Biochemist: What is the target?

Structural biologist: It is a DUF3194 domain-containing protein from Ignisphaera aggregans, possibly one domain of it. The site combines a helical face with a neighbouring strand.

Biochemist: The target sequence is: MKTKSVSFEELGLDLRKISDKELEDLAYFIEKCIKEELSRLLDQRLLGYVTTISVELTNKAINVAIDLEADSYLISHVSLESMLDQVLRHVFTKVRLYVAERFRKTEGTDSE

The starting design, an 88-residue minibinder, is: MAEREVEAVLDADGRVVAARDGDVVVFEFRFPARSDSDDRPRRVARLRIPASAGRIASVRLRTRYDAAGRLQLLEVYLNGRRVLRLRA

Predicted structure:
């Protein structure tokens, strides 16, 4: 099992504008990214997996935590943990871009 | 307690392949792009999910997939309360 957590407290985010649906959509986006990347890296060696995705909105930050466990064919324990770490790093890269684009403050681009 | 409806999209065998909230697909339960034979009828079962009493500040999703990429378990928690559980 591999676990990674990140808190997005970057300047330029407007946390007040995040709707209930947008928070749910972020969780859905993360699940899709994990499924896609696991399939890409492990391909036919992937025998199943379990994910737990937690997305929490506070007044300061968006907190994202991912627990990932996978079963594999003919992959050593050490190699599998390395691959799962790669998956999570890739996913959090995409999440950072998603959050920065979707929840950006609009002061520089919109009328008031 | 108010409930929020989420539609389950089923395949011909009765397995959940997606969950939809209105026009928005909340989850896709299969790996991408089906074959040309994906014109089979789809059944939609309506599931009731209790609405959150206030703003959603926390979402937790738990999923399990088998070797064929089929969804075996989906749980959704809103503000720490489980609002959806689907098992294949």
């Amino acid at each position: 099992m591999k676990t990674k957590s990140v808190s997005f407290e970057e300047l330029g985010l407007d946390l007040r504008k995040i709707s209930d649906k947008e928070l749910e959509d972020l969780a859905y986006f993360i699940e899709k990214c994990i499924k896609e990347e696991l399939s890409r890296l492990l391909d036919q060696r992937l025998l199943g997996y379990v994910t737990t995705i937690s997305v929490e909105l506070t007044n300061k930050a968006i907190n994202v935590a991912i627990d990932l466990e996978a079963d594999s064919y003919l992959i050593s324990h050490v190699s599998l943990e390395s691959m799962l770490d790669q998956v999570l790093r890739h996913v959090f890269t995409k999440v950072r871009l998603y959050v920065a684009e979707r929840f950006r403050k609009t002061e520089g681009t919109d009328s008031e | 307690m108010a409930e929020r409806e989420v539609e389950a999209v089923l395949d011909a065998d009765g397995r959940v392949v997606a969950a939809r909230d209105g026009d928005v697909v909340v989850f896709e339960f299969r790996f991408p792009a089906r074959s040309d034979s994906d014109d089979r009828p789809r059944r939609v079962a309506r599931l009731r999910i209790p609405a959150s009493a206030g703003r959603i500040a926390s979402v937790r999703l738990r999923t399990r997939y088998d070797a064929a990429g089929r969804l075996q378990l989906l749980e959704v928690y809103l503000n720490g309360r489980r609002v959806l559980r689907l098992r294949a």

How do they meet?

Structural biologist: All structures and binding changes here are computed, and none is confirmed by measurement. The binder's fifth strand and flanking loops pair with the target backbone from L47 to L57, while binder side chains reach the target helix around A27, Y28 and E31.

Biochemist: The first step makes two binder substitutions, F31Y and R55M. What happens?

Structural biologist: The pair is predicted to diminish binding. Binder R55 hydrogen-bonds to the backbone of target I18, which methionine's side chain cannot do; M55 only grazes target D20. Binder position 31 loses a faint contact with target K35. The missing hydrogen bond is a plausible cause, but neither substitution is isolated.

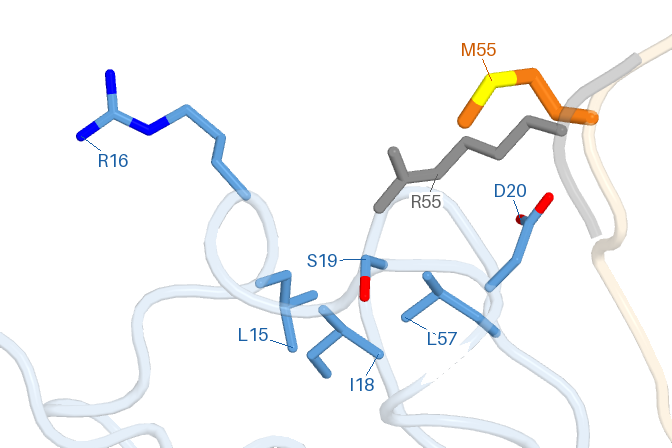
R55M near target I18 and D20, with the old side chain gray, the new one orange and target residues blue. The close-ups each come from a single predicted structure, whose polar contacts are dashed; only those that persist from model to model count as bonds in the text.

Biochemist: Back on the starting design, what about S58Q with L61F?

Structural biologist: That is a much poorer predicted binder. Binder S58 makes only light contact, but L61 rests against target A27 and Y28 and pairs with the backbone of target I53. The variant has no reliable placement on the target, so I cannot say which contacts fail or which substitution is responsible.

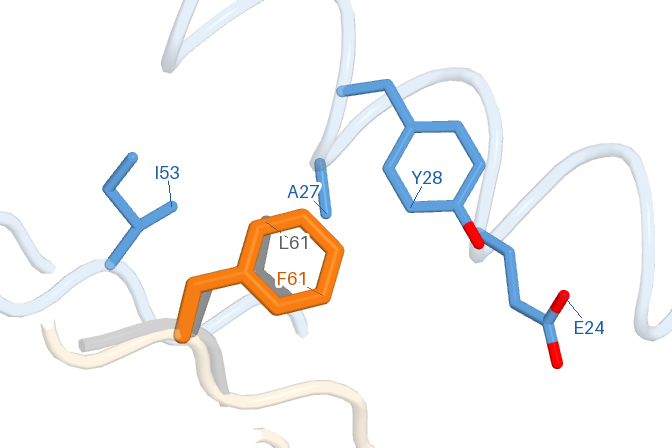
L61F with target E24, A27, Y28 and I53.

Biochemist: And V26Q alone?

Structural biologist: Predicted binding is essentially unchanged. Binder V26 skims target Y28, and the longer, polar glutamine skims target K21, E24 and D25. One marginal contact gives way to others, and we keep the starting design.

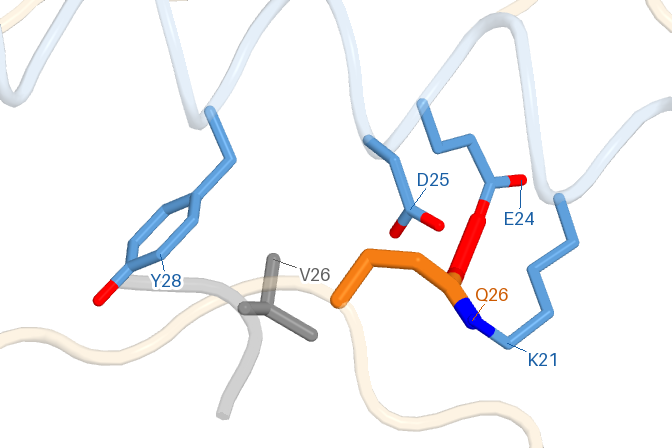
V26Q with target K21, E24, D25 and Y28.

Biochemist: What does F31R do?

Structural biologist: It comes out ahead in the prediction and becomes the best design so far. Binder F31 brushes target K35, whereas the arginine has no lasting target contact. Elsewhere, binder D21 forms a salt bridge with target K21, binder V26 settles against target Y28, and binder R30 hydrogen-bonds to target S39. The benefit therefore seems indirect, perhaps through how the loop sits.

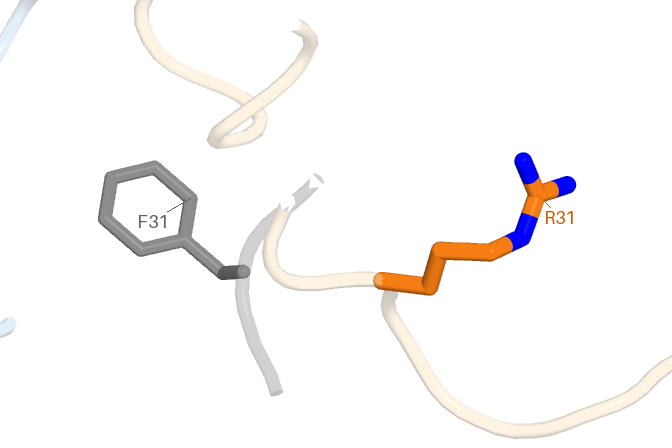
F31R, with the old binder laid onto the new pose and no target residue close enough to draw.

Biochemist: With F31R retained, how do A57R and V76L fare?

Structural biologist: Together they are predicted to boost binding, and both carry forward. Binder position 57 keeps its backbone hydrogen bond to target L57, while position 76, in the sixth strand, goes from no stable contact to lightly touching target E24 and Y28. Binder R55 gains a salt bridge with target D20, and binder L61 now also lies against target E31 and I53. That suggests a snugger fit, though neither substitution can take the credit alone.

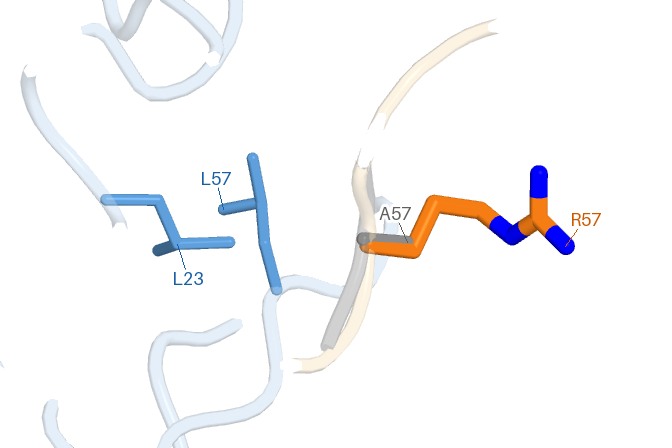
A57R beside target L23 and L57.

Biochemist: The next step is I56V.

Structural biologist: It comes out level in the prediction. Like isoleucine, valine in this binder loop lies against target D20 and hydrogen-bonds to it through the backbone. The extra methyl group appears dispensable, and the best design so far keeps I56.

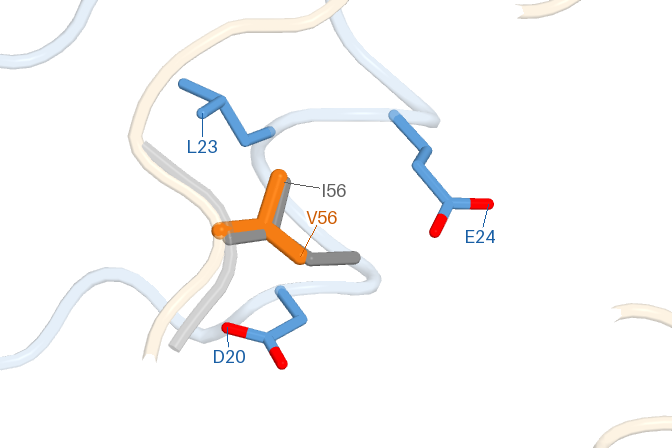
I56V with target D20, L23 and E24.

Biochemist: What about V26T with R64Y?

Structural biologist: They fall far behind in the prediction. The more polar threonine loses valine's contact with target Y28, while tyrosine covers target V50 as arginine does. Binder A67 also loses its backbone bond to target L47, binder E28 its bond to target K35, and binder R4 its salt bridge with target E24. Since V26Q is tolerated on the starting design, polarity at 26 is not an obvious explanation, and the cause stays open.

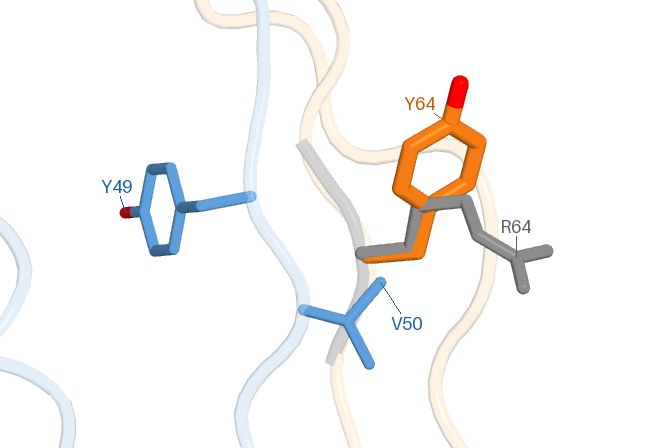
R64Y beside target Y49 and V50.

Biochemist: And E28Y with R57P?

Structural biologist: These are predicted to diminish binding sharply, and no dependable bound arrangement emerges. Beforehand, the backbone of binder E28 bonds to target K35, and that of binder R57 to target L57. Proline has no amide hydrogen and restricts the backbone, so it could disrupt the strand pairing, but E28Y may contribute too.

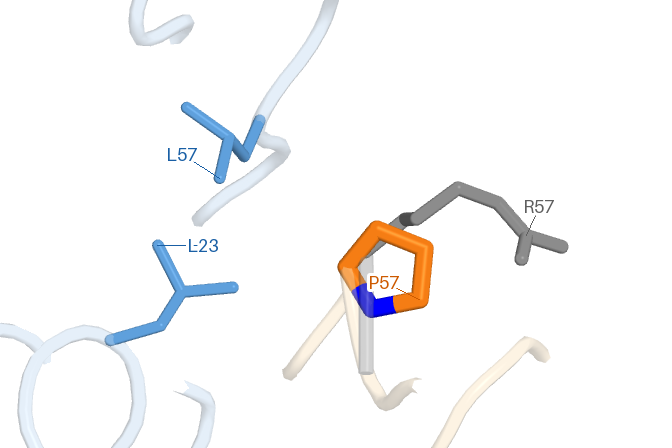
R57P beside target L23 and L57.

Biochemist: How does L61E with A67F turn out?

Structural biologist: The result is a far poorer predicted binder. Binder L61 nestles among target A27, Y28, E31 and I53. Glutamate keeps the backbone bond but gives up that packing and puts a negative charge near target E31, which probably repels it. Binder F67 retains alanine's contacts with target L47. That points toward position 61 without isolating it.

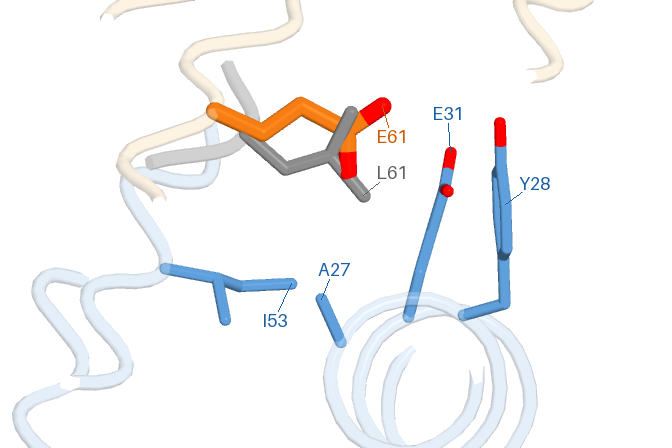
L61E among target A27, Y28, E31 and I53.

Biochemist: What about L61W with Y65I?

Structural biologist: This pair comes out well behind in the prediction. Of leucine's packing partners, the bulky tryptophan keeps only target Y28. Binder Y65 hydrogen-bonds to target E31 and lies against target E31, K35 and Y49; isoleucine, shorter and lacking a hydroxyl, keeps only the Y49 contacts. Both backbone bonds survive, which suggests that strand pairing needs support from side chains reaching the helix.

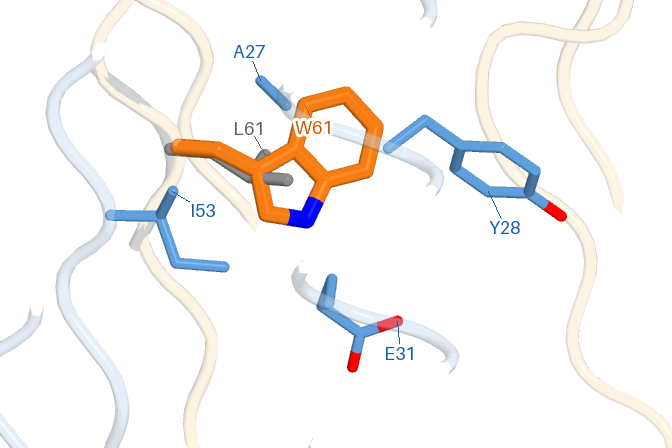
L61W among target A27, Y28, E31 and I53.

Biochemist: The next step combines I49P and I56V.

Structural biologist: That gives a better predicted binder, and the new best design so far. Binder position 49 has no persistent target contact before or after, and V56 preserves the contacts with target D20. Elsewhere, binder R15 engages target Y28 and the backbone of binder D13 bonds to target K35, while binder R4, V26 and E28 lose their contacts. Because I56V alone is neutral, the proline probably matters, perhaps by stiffening its loop, although it may need the valine.

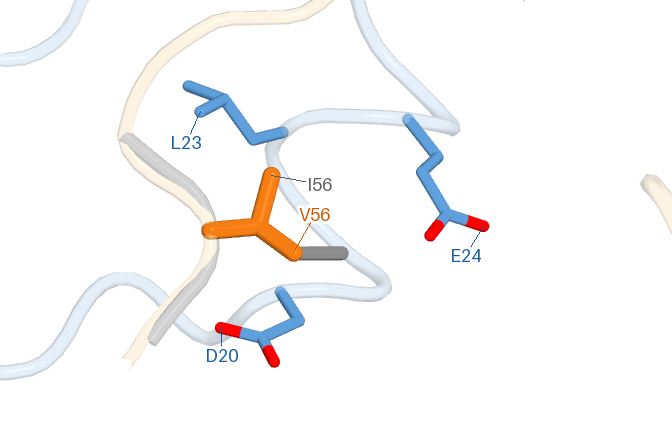
I56V, made together with I49P, beside target D20, L23 and E24.

Biochemist: With both carried forward, what does V17T do?

Structural biologist: Binding is predicted to diminish greatly. Binder V17, in the second strand, just touches target Y28, and threonine makes no consistent contact. So small a loss hardly explains the result. Replacing a methyl with a hydroxyl might disturb the binder's own packing.

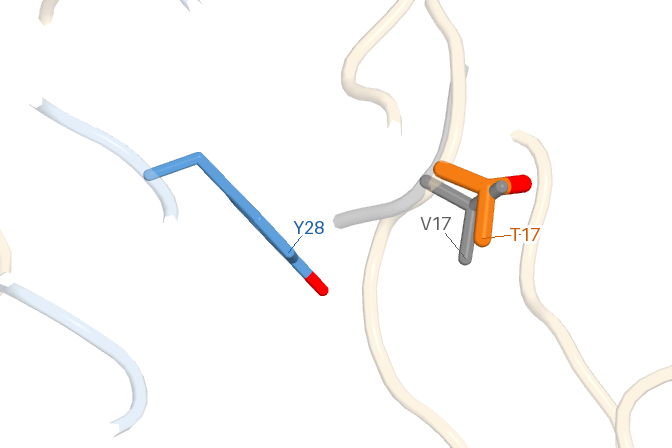
V17T near target Y28.

Biochemist: And F29R?

Structural biologist: It lands far behind in the prediction. Like phenylalanine, arginine in this binder loop lies against target Y28 and bonds through its backbone to target K21. However, binder R15 and V16 lose their hydrogen bonds to target Y28, and R15 leaves target K35. I infer that the aromatic ring helps organize this patch in a way a flexible, charged chain does not.

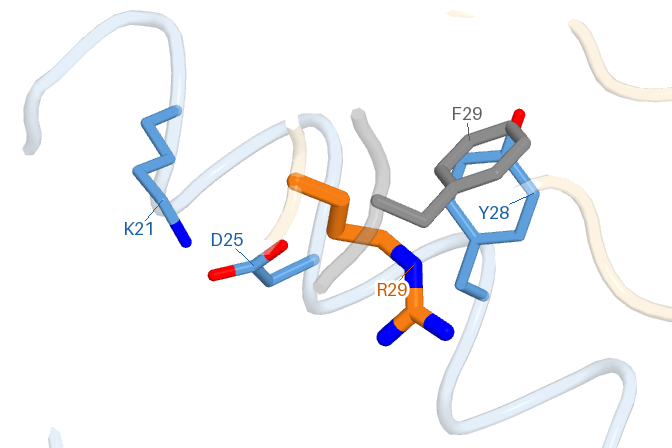
F29R with target K21, D25 and Y28.

Biochemist: What comes of R15E with L61A?

Structural biologist: A much poorer predicted binder. Binder R15 stretches along target Y28, K32 and K35, hydrogen-bonds to the Y28 backbone and forms a salt bridge with target E31. Glutamate exchanges all that for a salt bridge with target K35. Alanine at binder 61 keeps the backbone bond to target I53 but no longer reaches target E31. Either loss could be costly.

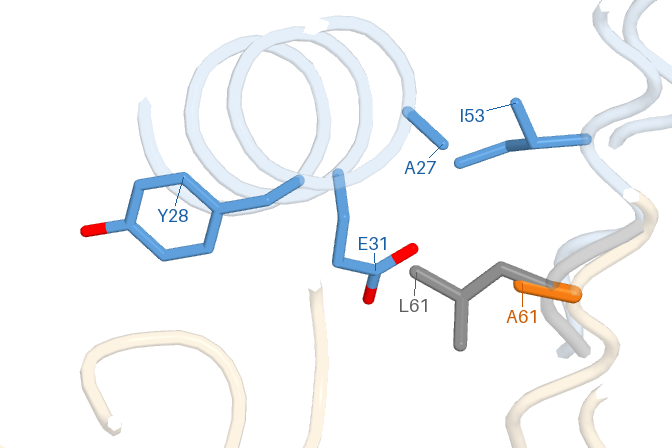
L61A with target A27, Y28, E31 and I53.

Biochemist: How about R60E by itself?

Structural biologist: It is predicted to diminish binding substantially. Both side chains rest on target T52, so the local contact does not explain it. Farther away, binder R15 and V16 lose their hydrogen bonds to target Y28. The charge reversal may shift the binder against this acidic target, but that is an inference.

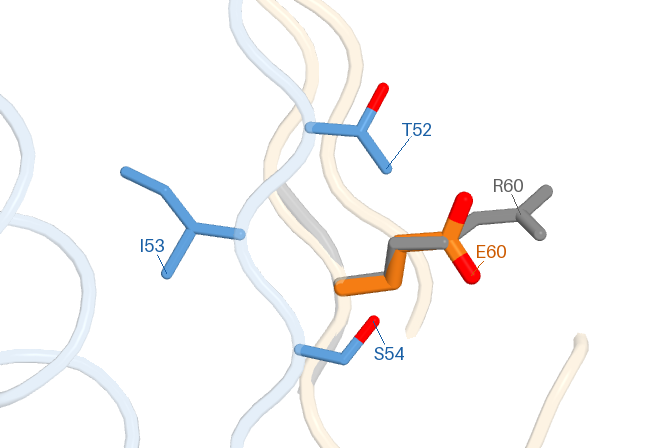
R60E beside target T52, I53 and S54.

Biochemist: And A67V?

Structural biologist: Predicted binding stays about the same. Valine, like alanine, touches target L47 and pairs with its backbone, so this loop seems to have room for a little more bulk. Binder T63 gains a hydrogen bond to target E31 without evident benefit, and A67 stays.

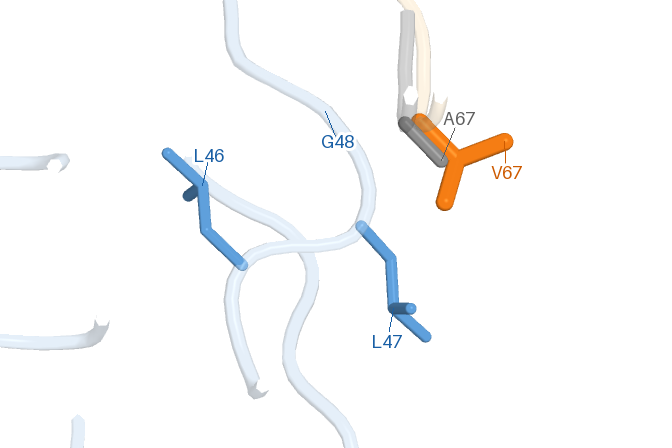
A67V beside target L46, L47 and G48.

Biochemist: What happens with R15Y and R62T?

Structural biologist: They come out far behind in the prediction. Tyrosine makes no sustained target contact, forfeiting binder R15's salt bridge with target E31 and its hold along the helix. Binder T62 gains a hydrogen bond to target T52, which arginine only brushes. Losing R15 is the likelier cause, though R62T is not tested separately.

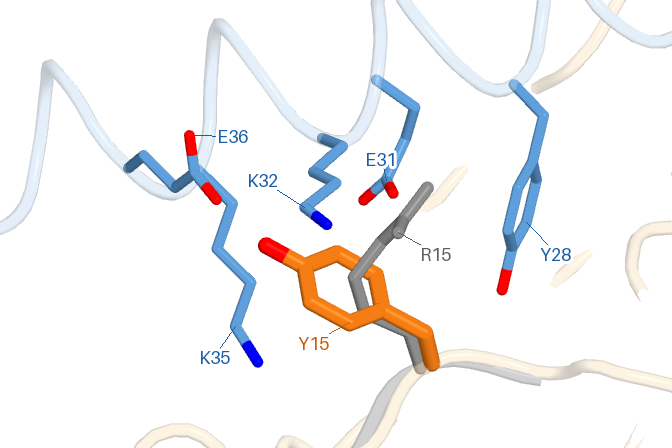
R15Y with target Y28, E31, K32 and K35.

Biochemist: Which design is best overall?

Structural biologist: The one carrying F31R, I49P, I56V, A57R and V76L. It is a far better predicted binder than the start, with a confidently modelled interface. Its sequence is: MAEREVEAVLDADGRVVAARDGDVVVFEFRRPARSDSDDRPRRVARLRPPASAGRVRSVRLRTRYDAAGRLQLLELYLNGRRVLRLRA

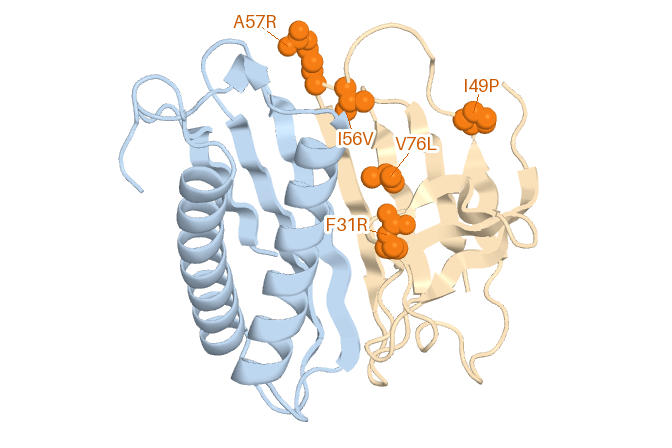
The final complex, with the target pale blue, the binder pale orange and side chains that differ from the start as orange spheres.

Biochemist: So what does this target want from a binder?

Structural biologist: The predictions favor backbone pairing through binder positions 57, 59, 61, 63, 65 and 67, backed by side chains that reach the target helix. Binder V59 offers a compact hydrophobic group to target L23, E24 and A27. A medium hydrophobic residue, leucine, suits binder 61, and tyrosine at 65 supplies both a ring and a hydrogen bond to target E31. Around target Y28, they favor binder R15, long and positive, with aromatic F29 and nonpolar V17. Arginine is also preferred at binder 60, and perhaps at 55, where it bonds to the backbone of target I18.

Binder 56 accepts isoleucine or valine, and 67 alanine or valine. Improvements also accompany R31 and P49, which make no steady target contact. The predictions argue against V17T, F29R and R60E individually. On the less certain evidence of paired substitutions, they also disfavor proline at binder 57, replacing R15 or Y65, and aromatic, acidic or very small residues at binder 61.